A helical minibinder for a replication protein O domain

This site asks a binder to cover exposed aromatic and aliphatic side chains while satisfying the charges, amides and backbone groups between them. It belongs to an Alcaligenaceae protein containing a bacteriophage lambda replication protein O N-terminal domain. All structures and binding outcomes here were computed, and none was measured.

The target sequence: MARKTTSPRQNRDGSRFLALPHVVLESEAFKSLTGHQIKLLLDIAMQLNKGNVNNGRLQASWRYLSEDRGWTSKDTINRALVALQERGLIFCTRQGSFPKSTSWFAVTWMPLYHHSDMHCGPQSLPRGAYAHWQEKITSSCTETGPTKSPIGPKFVQENSIIGPKTVPMEGKIAIS

The starting 80-residue binder: QDDDEREFYEDFQPYQRRYYARQFERYFERYKQGGNIREFRQYRGFFLFNFSPEEFAELFPDDPELRRFFYYVMRNFRFQ

Structure prediction before any mutation:
């Protein structure tokens, strides 16, 4: 019998783990991520506490990422933040404004734990948005080529890579 | 130190503004196809934070229909 005293078996706070559902890992959204984007997703998601009661207040500040997580490029972080939002893996729940407030994020595979300072309502989190994301491939011209155009399900999510083709419409507006 | 944090936020604004503009375009296209405009409510507050009507118009100078739709949405929905 090992001498089991009240030794603090949890004195290294890093003994917690982050659970990633296979439905996230198997999504086209996740498979499309670069290494930096995966690292940022993990650096945000690992902040989830017991019971996930801070989902919606996860941080991506320069201080946290540069001082604690090894990031060195603001531009790389900012590009990755947009990529994760476009893929429906994270959702911004409060847009920060220096120096008054920081930006807050939620992961989309857990429920939102709402806070009154958020810029969104308690029902605003697009749960599972990553499952519907699909990268639009320029479907030009593989007429006799060996490739096939990806034909994904229709996105109901806002973060499609499909570029808009806006055509100026003089005076025409759908009154709705 | 505070300069670095300020720069980070300022550098992010153009990326985030472009992201929200793209989301608005996507909802407008979905709305034209019979989509439910209530799906846009989650972004309304973020649009008010990022754009005046004049700034939004500068992003889409050749699409007056999209600009009119922006005014319609902003007037008819409040932050949830």
């Amino acid at each position: 019998m090992a001498r089991k005293t009240t030794s603090p078996r949890q004195n290294r706070d890093g003994s917690r783990f982050l659970a990633l559902p296979h439905v996230v890992l198997e999504s086209e959204a996740f498979k499309s991520l670069t290494g930096h984007q995966i690292k940022l997703l993990l650096d945000i998601a690992m902040q989830l506490n017991k019971g996930n009661v801070n989902n919606g207040r996860l941080q991506a500040s320069w201080r946290y990422l540069s001082e604690d997580r090894g990031w060195t490029s603001k531009d790389t972080i900012n590009r990755a933040l947009v990529a994760l939002q476009e893929r429906g893996l994270i959702f911004c729940t409060r847009q920060g404004s220096f120096p008054k407030s920081t930006s807050w994020f939620a992961v989309t595979w857990m429920p939102l734990y709402h806070h009154s300072d958020m810029h969104c309502g308690p029902q605003s989190l697009p749960r599972g948005a990553y499952a519907h994301w699909q990268e639009k491939i320029t479907s030009s011209c593989t007429e006799t080529g060996p490739t096939k155009s990806p034909i994904g399900p229709k996105f109901v999510q806002e973060n499609s890579i499909i570029g808009p083709k806006t055509v100026p419409m003089e005076g025409k507006i759908a009154i709705s | 130190q505070d300069d670095d944090e300020r720069e980070f936020y300022e550098d992010f604004q153009p990326y985030q503004r472009r992201y929200y503009a793209r989301q608005f375009e996507r909802y407008f296209e979905r709305y034209k196809q019979g989509g439910n405009i209530r799906e846009f409510r989650q972004y309304r507050g973020f649009f008010l934070f990022n754009f005046s009507p004049e700034e939004f118009a500068e992003l889409f100078p050749d699409d007056p229909e999209l600009r009119r739709f922006f005014y319609y949405v902003m007037r008819n929905f409040r932050f949830q």

The binder's first helix lay against target helices and the loop bearing Phe98, while its second met a target strand and His119. Each step was compared with the parent, the best design up to that point.

Step 1 put aspartate in place of Glu5 and valine in place of Phe79. Glu5 hydrogen-bonded to the target backbone at Trp62 and Arg63 and rested against Trp62 and Phe98; Phe79 had no stable contact. Of the two designs, the parent was the better predicted binder. Asp5 kept only Phe98 in a shifted pose, probably being too short to reach that backbone, though Val79 may also have mattered.

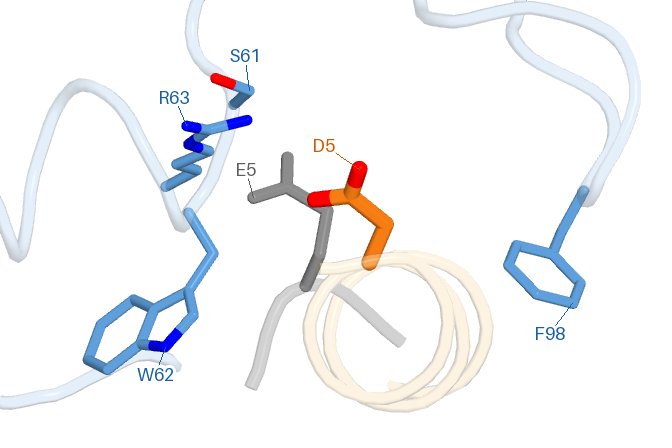
Aspartate (orange) in place of Glu5 (gray), with target Trp62, Arg63 and Phe98 in blue. Dashes in these pictures mark polar contacts in a single prediction; the text counts only contacts that most of the models share.

Step 2 put glutamine in place of Tyr9, which lay against target Gly96, Phe98 and Thr102, and glycine in place of Gln42, which touched target Ser124. The variant's predicted hold was firmer, and it became the parent. The pose shifted, with Gln9 contacting Phe98 and hydrogen-bonding to its backbone, while Gly42 only grazed the target. The new bond plausibly helped, but neither change was tested alone.

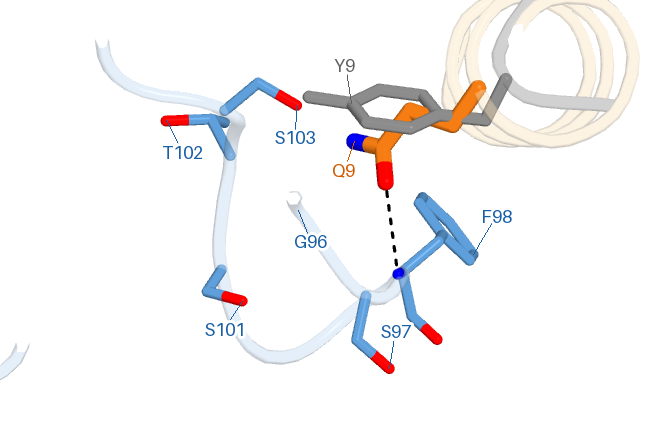
Glutamine in place of Tyr9, beside target Gly96, Phe98 and Thr102.

Step 3 put proline in place of Arg18, which had no lasting contact, and lysine in place of Glu25, which brushed target Lys172. The computed effect on binding was strongly unfavorable. The binder could not be placed reliably, perhaps because proline disrupted its first helix, though the charge reversal could have contributed.

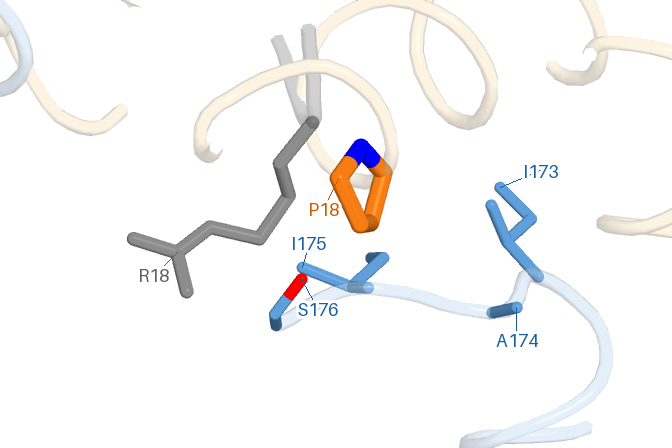
Proline in place of Arg18, overlaid on the parent's pose, with target Ile173 to Ser176.

Step 4 put asparagine in place of Gln13, which only skimmed target Gln95. The binder showed a large loss in predicted affinity. No dependable pose emerged, and so faint a contact does not explain the cost of removing one methylene.

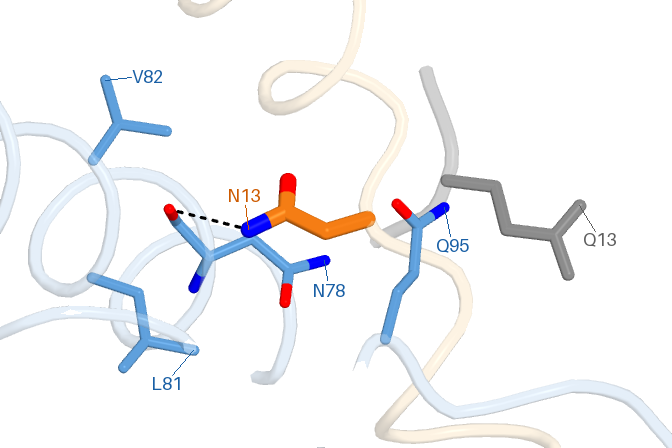
Asparagine in place of Gln13, near target Leu81 and Gln95.

Step 5 put arginine in place of Phe49, which leaned on target Gln95 and His119 from the second helix. The variant was the better predicted binder and was carried forward. The pose adjusted, and Arg49 both touched His119 and hydrogen-bonded to it. A long side chain with a polar tip apparently suited the histidine better than a plain ring.

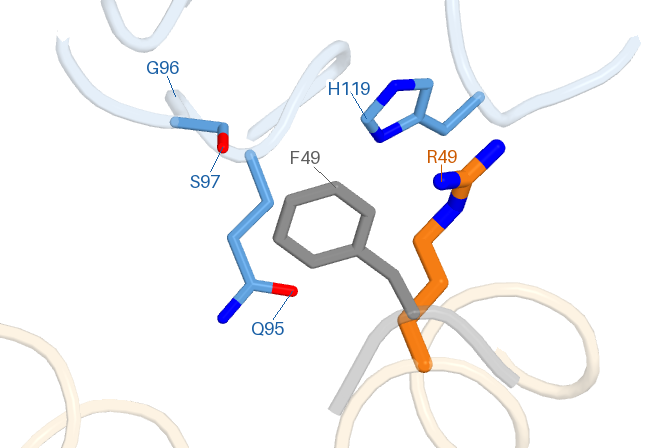
Arginine in place of Phe49, beside target Gln95 and His119.

Step 6 put arginine in place of Glu5, still bonded to the target backbone, and glycine in place of Tyr15, which hydrogen-bonded to target Asp75 and covered Asn78, Arg79 and Val82. The modelled hold was far looser than the parent's, with no credible pose. Either change could be responsible, since arginine cannot accept hydrogen bonds as glutamate does and glycine destabilizes helices.

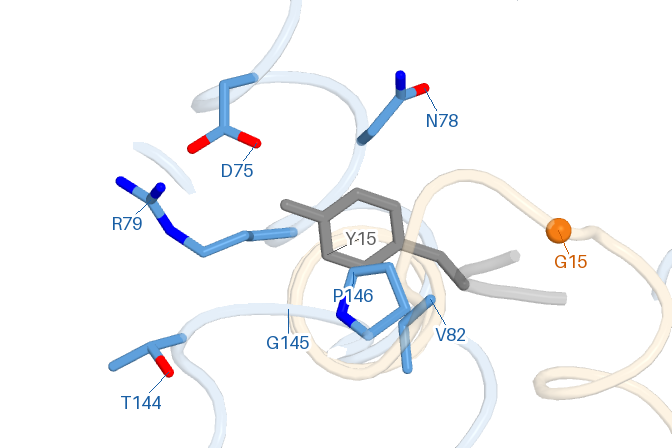
Glycine in place of Tyr15, overlaid on the parent's pose, with target Asp75, Asn78 and Val82.

Step 7 put leucine in place of both Phe8 and Arg68. Phe8 nestled among target Ser61, Trp62, Lys74, Ile77 and Asn78; Arg68, in the fourth helix, had no regular target partner. The predicted effect was very unfavorable, and the binder's position became uncertain. Losing the well-surrounded ring seemed the likelier cause.

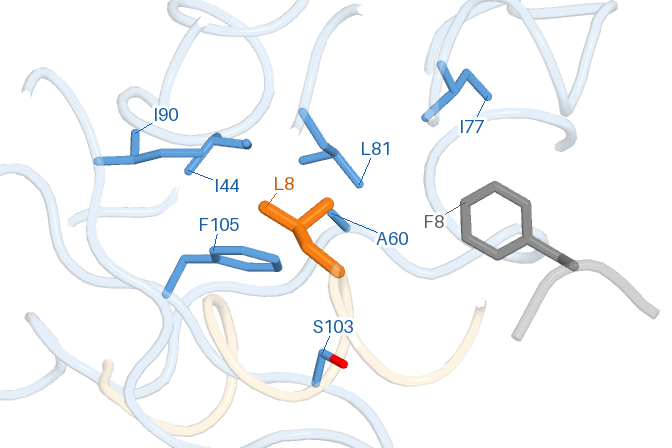
Leucine in place of Phe8, overlaid on the parent's pose, with target Ala60, Ile77 and Leu81.

Step 8 put methionine in place of Arg6, which lay against target Phe98, and histidine in place of Arg75, a fourth-helix residue without stable target contacts. Predicted affinity fell far below the parent's, and no pose was trustworthy. An attraction between cation and aromatic ring may have been lost, although the two changes could not be separated.

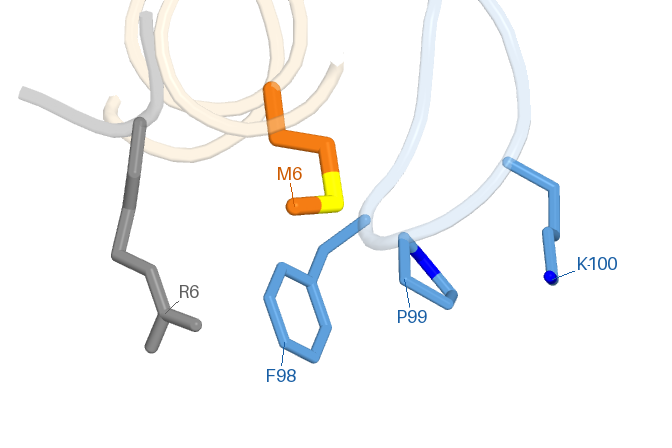
Methionine in place of Arg6, near target Phe98, Pro99 and Lys100.

Step 9 put glutamate in place of Arg49, the hydrogen-bonding partner of target His119. The parent was by far the better predicted binder. In a shifted pose, Glu49 still touched and bonded to His119, so the contacts offer no explanation; the charge itself may have mattered.

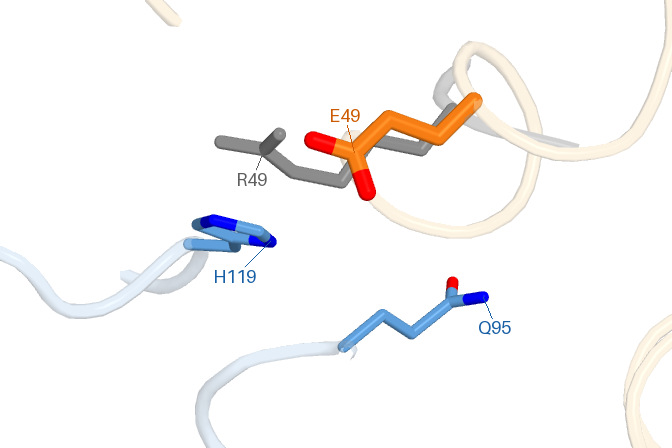
Glutamate in place of Arg49, with the parent overlaid on the new pose, beside target Gln95 and His119.

Step 10 put leucine in place of Tyr19 and lysine in place of Tyr20. Tyr19 rested on target Gln85 and Glu86 and hydrogen-bonded to the Gln85 backbone, while Tyr20 grazed target Cys92 and Gln95. The computed hold was much looser. The binder sat differently, with Leu19 keeping both neighbors without the bond and Lys20 making little contact. Either the missing bond or the lost ring at binder position 20 could have contributed.

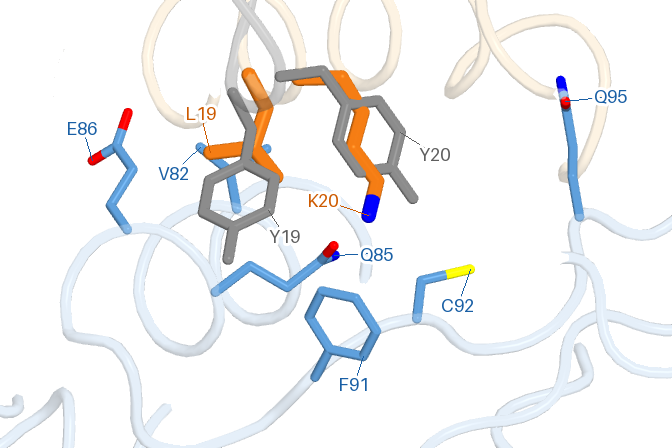
Leucine and lysine in place of Tyr19 and Tyr20, near target Gln85, Glu86 and Cys92.

Step 11 put glutamate in place of Arg6, the neighbor of target Phe98. The effect on predicted binding was sharply unfavorable, leaving no reliable pose. This isolated position 6, where a carboxylate probably made a poor partner for the ring and added charge to an already acidic stretch of binder.

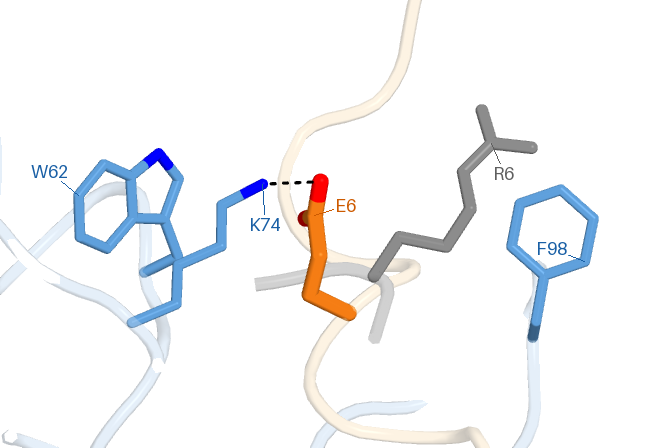
Glutamate in place of Arg6, with target Trp62, Lys74 and Phe98.

Step 12 put tryptophan in place of Tyr15, which lay along the target helix from Asp75 to Val82. A large loss in affinity was predicted, and the binder's placement was unresolved. The bulkier indole may not have fitted against that helix.

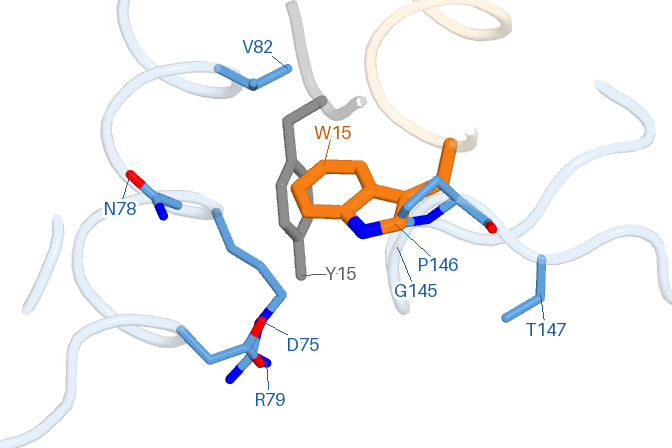
Tryptophan in place of Tyr15, overlaid on the parent's pose, with target Asp75, Arg79 and Val82.

Step 13 put leucine alone in place of Phe8, in the pocket lined by target Trp62 and Ile77. Of the two, the parent was predicted to bind far better. Again no convincing pose appeared, so this change sufficed without Leu68, presumably because leucine could not match the ring's broad, flat surface.

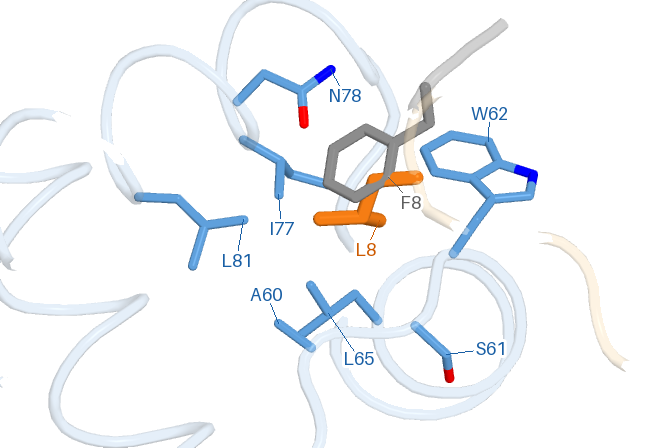
Leucine in place of Phe8, among target Trp62, Ile77 and Asn78.

Step 14 put serine in place of Asp4, which touched target Trp62 and formed a salt bridge with Lys74, and leucine in place of Arg6, beside target Phe98. The expected hold was far looser, with no settled pose. Losing either the salt bridge or the arginine's contact could account for it.

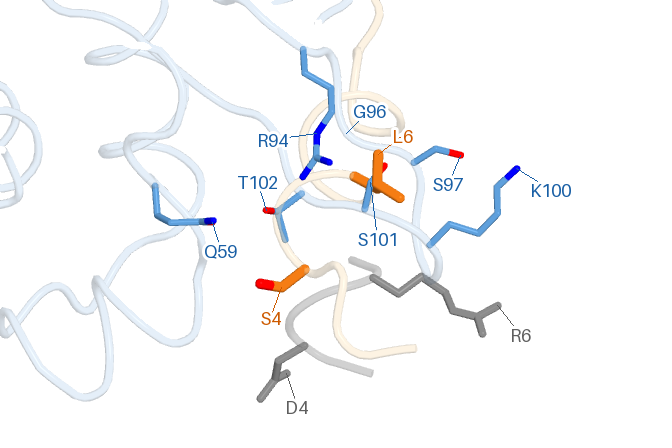
Serine and leucine in place of Asp4 and Arg6, overlaid on the parent's pose, with target Arg94, Ser97 and Lys100.

Step 15 put leucine in place of Tyr15, which bonded to target Asp75 and touched Asn78, Arg79 and Val82. The predicted effect was favorable, making this the new parent. Leu15 touched only Asn78, and as the pose shifted, binder Arg26 gained a salt bridge to target Glu86 while Gln9 and Tyr19 lost bonds to the target backbone at Ser101 and Gln85. The contacts alone hardly explain the gain; a compact, helix-favoring residue may have let the binder seat better.

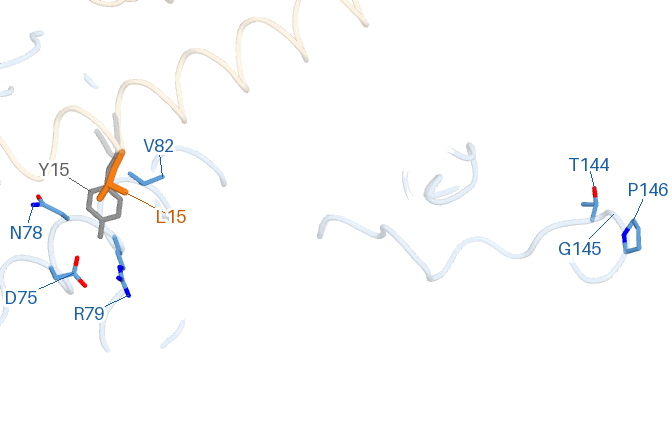
Leucine in place of Tyr15, beside target Asp75, Asn78 and Val82.

Step 16 put glutamate in place of Arg6, still against target Phe98, and arginine in place of Asn76, which made no steady contact from the fourth helix. Computed affinity dropped steeply, and the pose was indeterminate. Positive charge added elsewhere evidently did not compensate for the reversal at position 6.

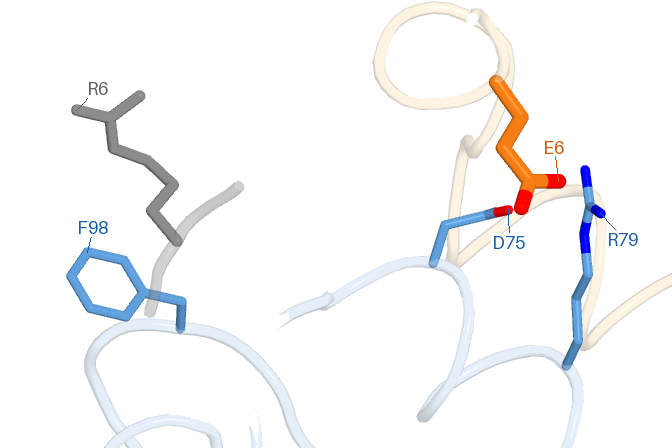
Glutamate in place of Arg6, overlaid on the parent's pose, with target Asp75, Arg79 and Phe98.

Step 17 put tyrosine in place of Phe8, which occupied its pocket and bonded through its backbone to target Asn78. The parent was much the better binder in the prediction. Tyr8 kept those contacts and added a hydrogen bond to the target's Ala60 backbone, but the pose shifted and binder Asp4 left target Trp62. Accommodating the hydroxyl probably cost more than its bond returned.

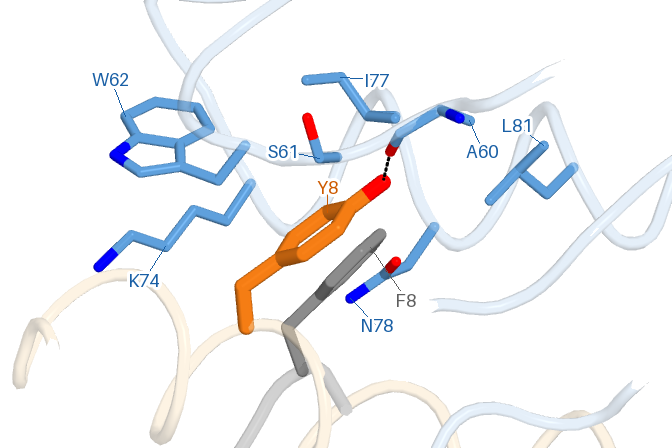
Tyrosine in place of Phe8, among target Ala60, Trp62 and Asn78.

Step 18 put leucine in place of Tyr19, which rested on target Gln85 and Glu86, and phenylalanine in place of Leu59, a third-helix residue without lasting contact. The predicted hold was firmer, and both changes were kept. Leu19 retained its neighbors, while Phe59 met target Cys141, Gly145 and Pro146 and made a backbone-to-backbone hydrogen bond with Thr142. In the shifted pose, binder Arg18 and Arg22 also engaged that loop, although Arg26 lost its salt bridge. Recruiting the loop probably helped, but neither change was isolated.

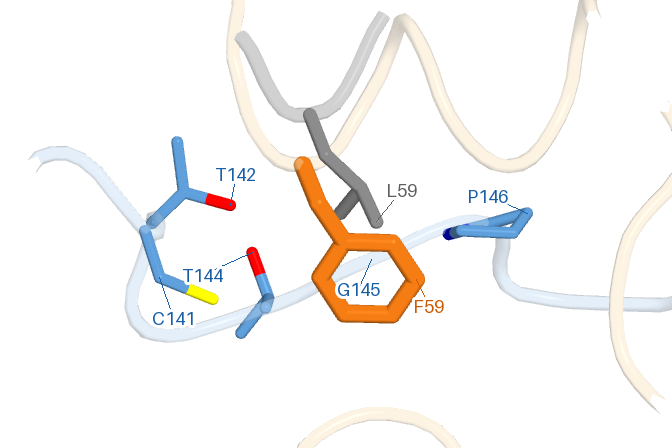
Phenylalanine in place of Leu59, with the parent overlaid on the new pose, beside target Cys141, Thr142 and Pro146.

This design was the best overall, carrying Gln9, Leu15, Leu19, Gly42, Arg49 and Phe59. It was predicted to bind far better than the start, through a confidently modelled interface.

Its sequence: QDDDEREFQEDFQPLQRRLYARQFERYFERYKQGGNIREFRGYRGFFLRNFSPEEFAEFFPDDPELRRFFYYVMRNFRFQ

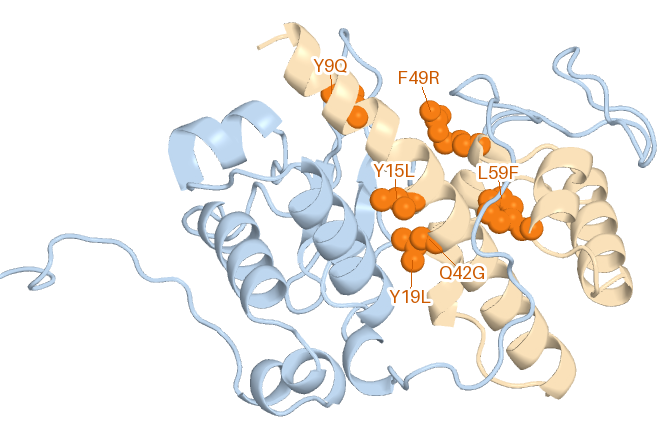
The final complex, with the target pale blue, the binder pale orange and side chains that differ from the start as orange spheres.

The predictions favored a first helix with phenylalanine at position 8 against target Trp62 and Ile77, arginine at 6 beside target Phe98, glutamine at 13, and leucine over a large aromatic at 15. In the second helix, they favored arginine at 49 for target His119. Paired changes gave more tentative support to aspartate at 4 for target Lys74, glutamate at 5 and glutamine at 9 for the target backbone, and phenylalanine at 59 against the target's Cys141 loop. Leucine at 19 depended on context. The predictions argued against leucine or tyrosine at 8, glutamate at 6 or 49, asparagine at 13, tryptophan at 15 and, less certainly, proline or glycine within the first helix.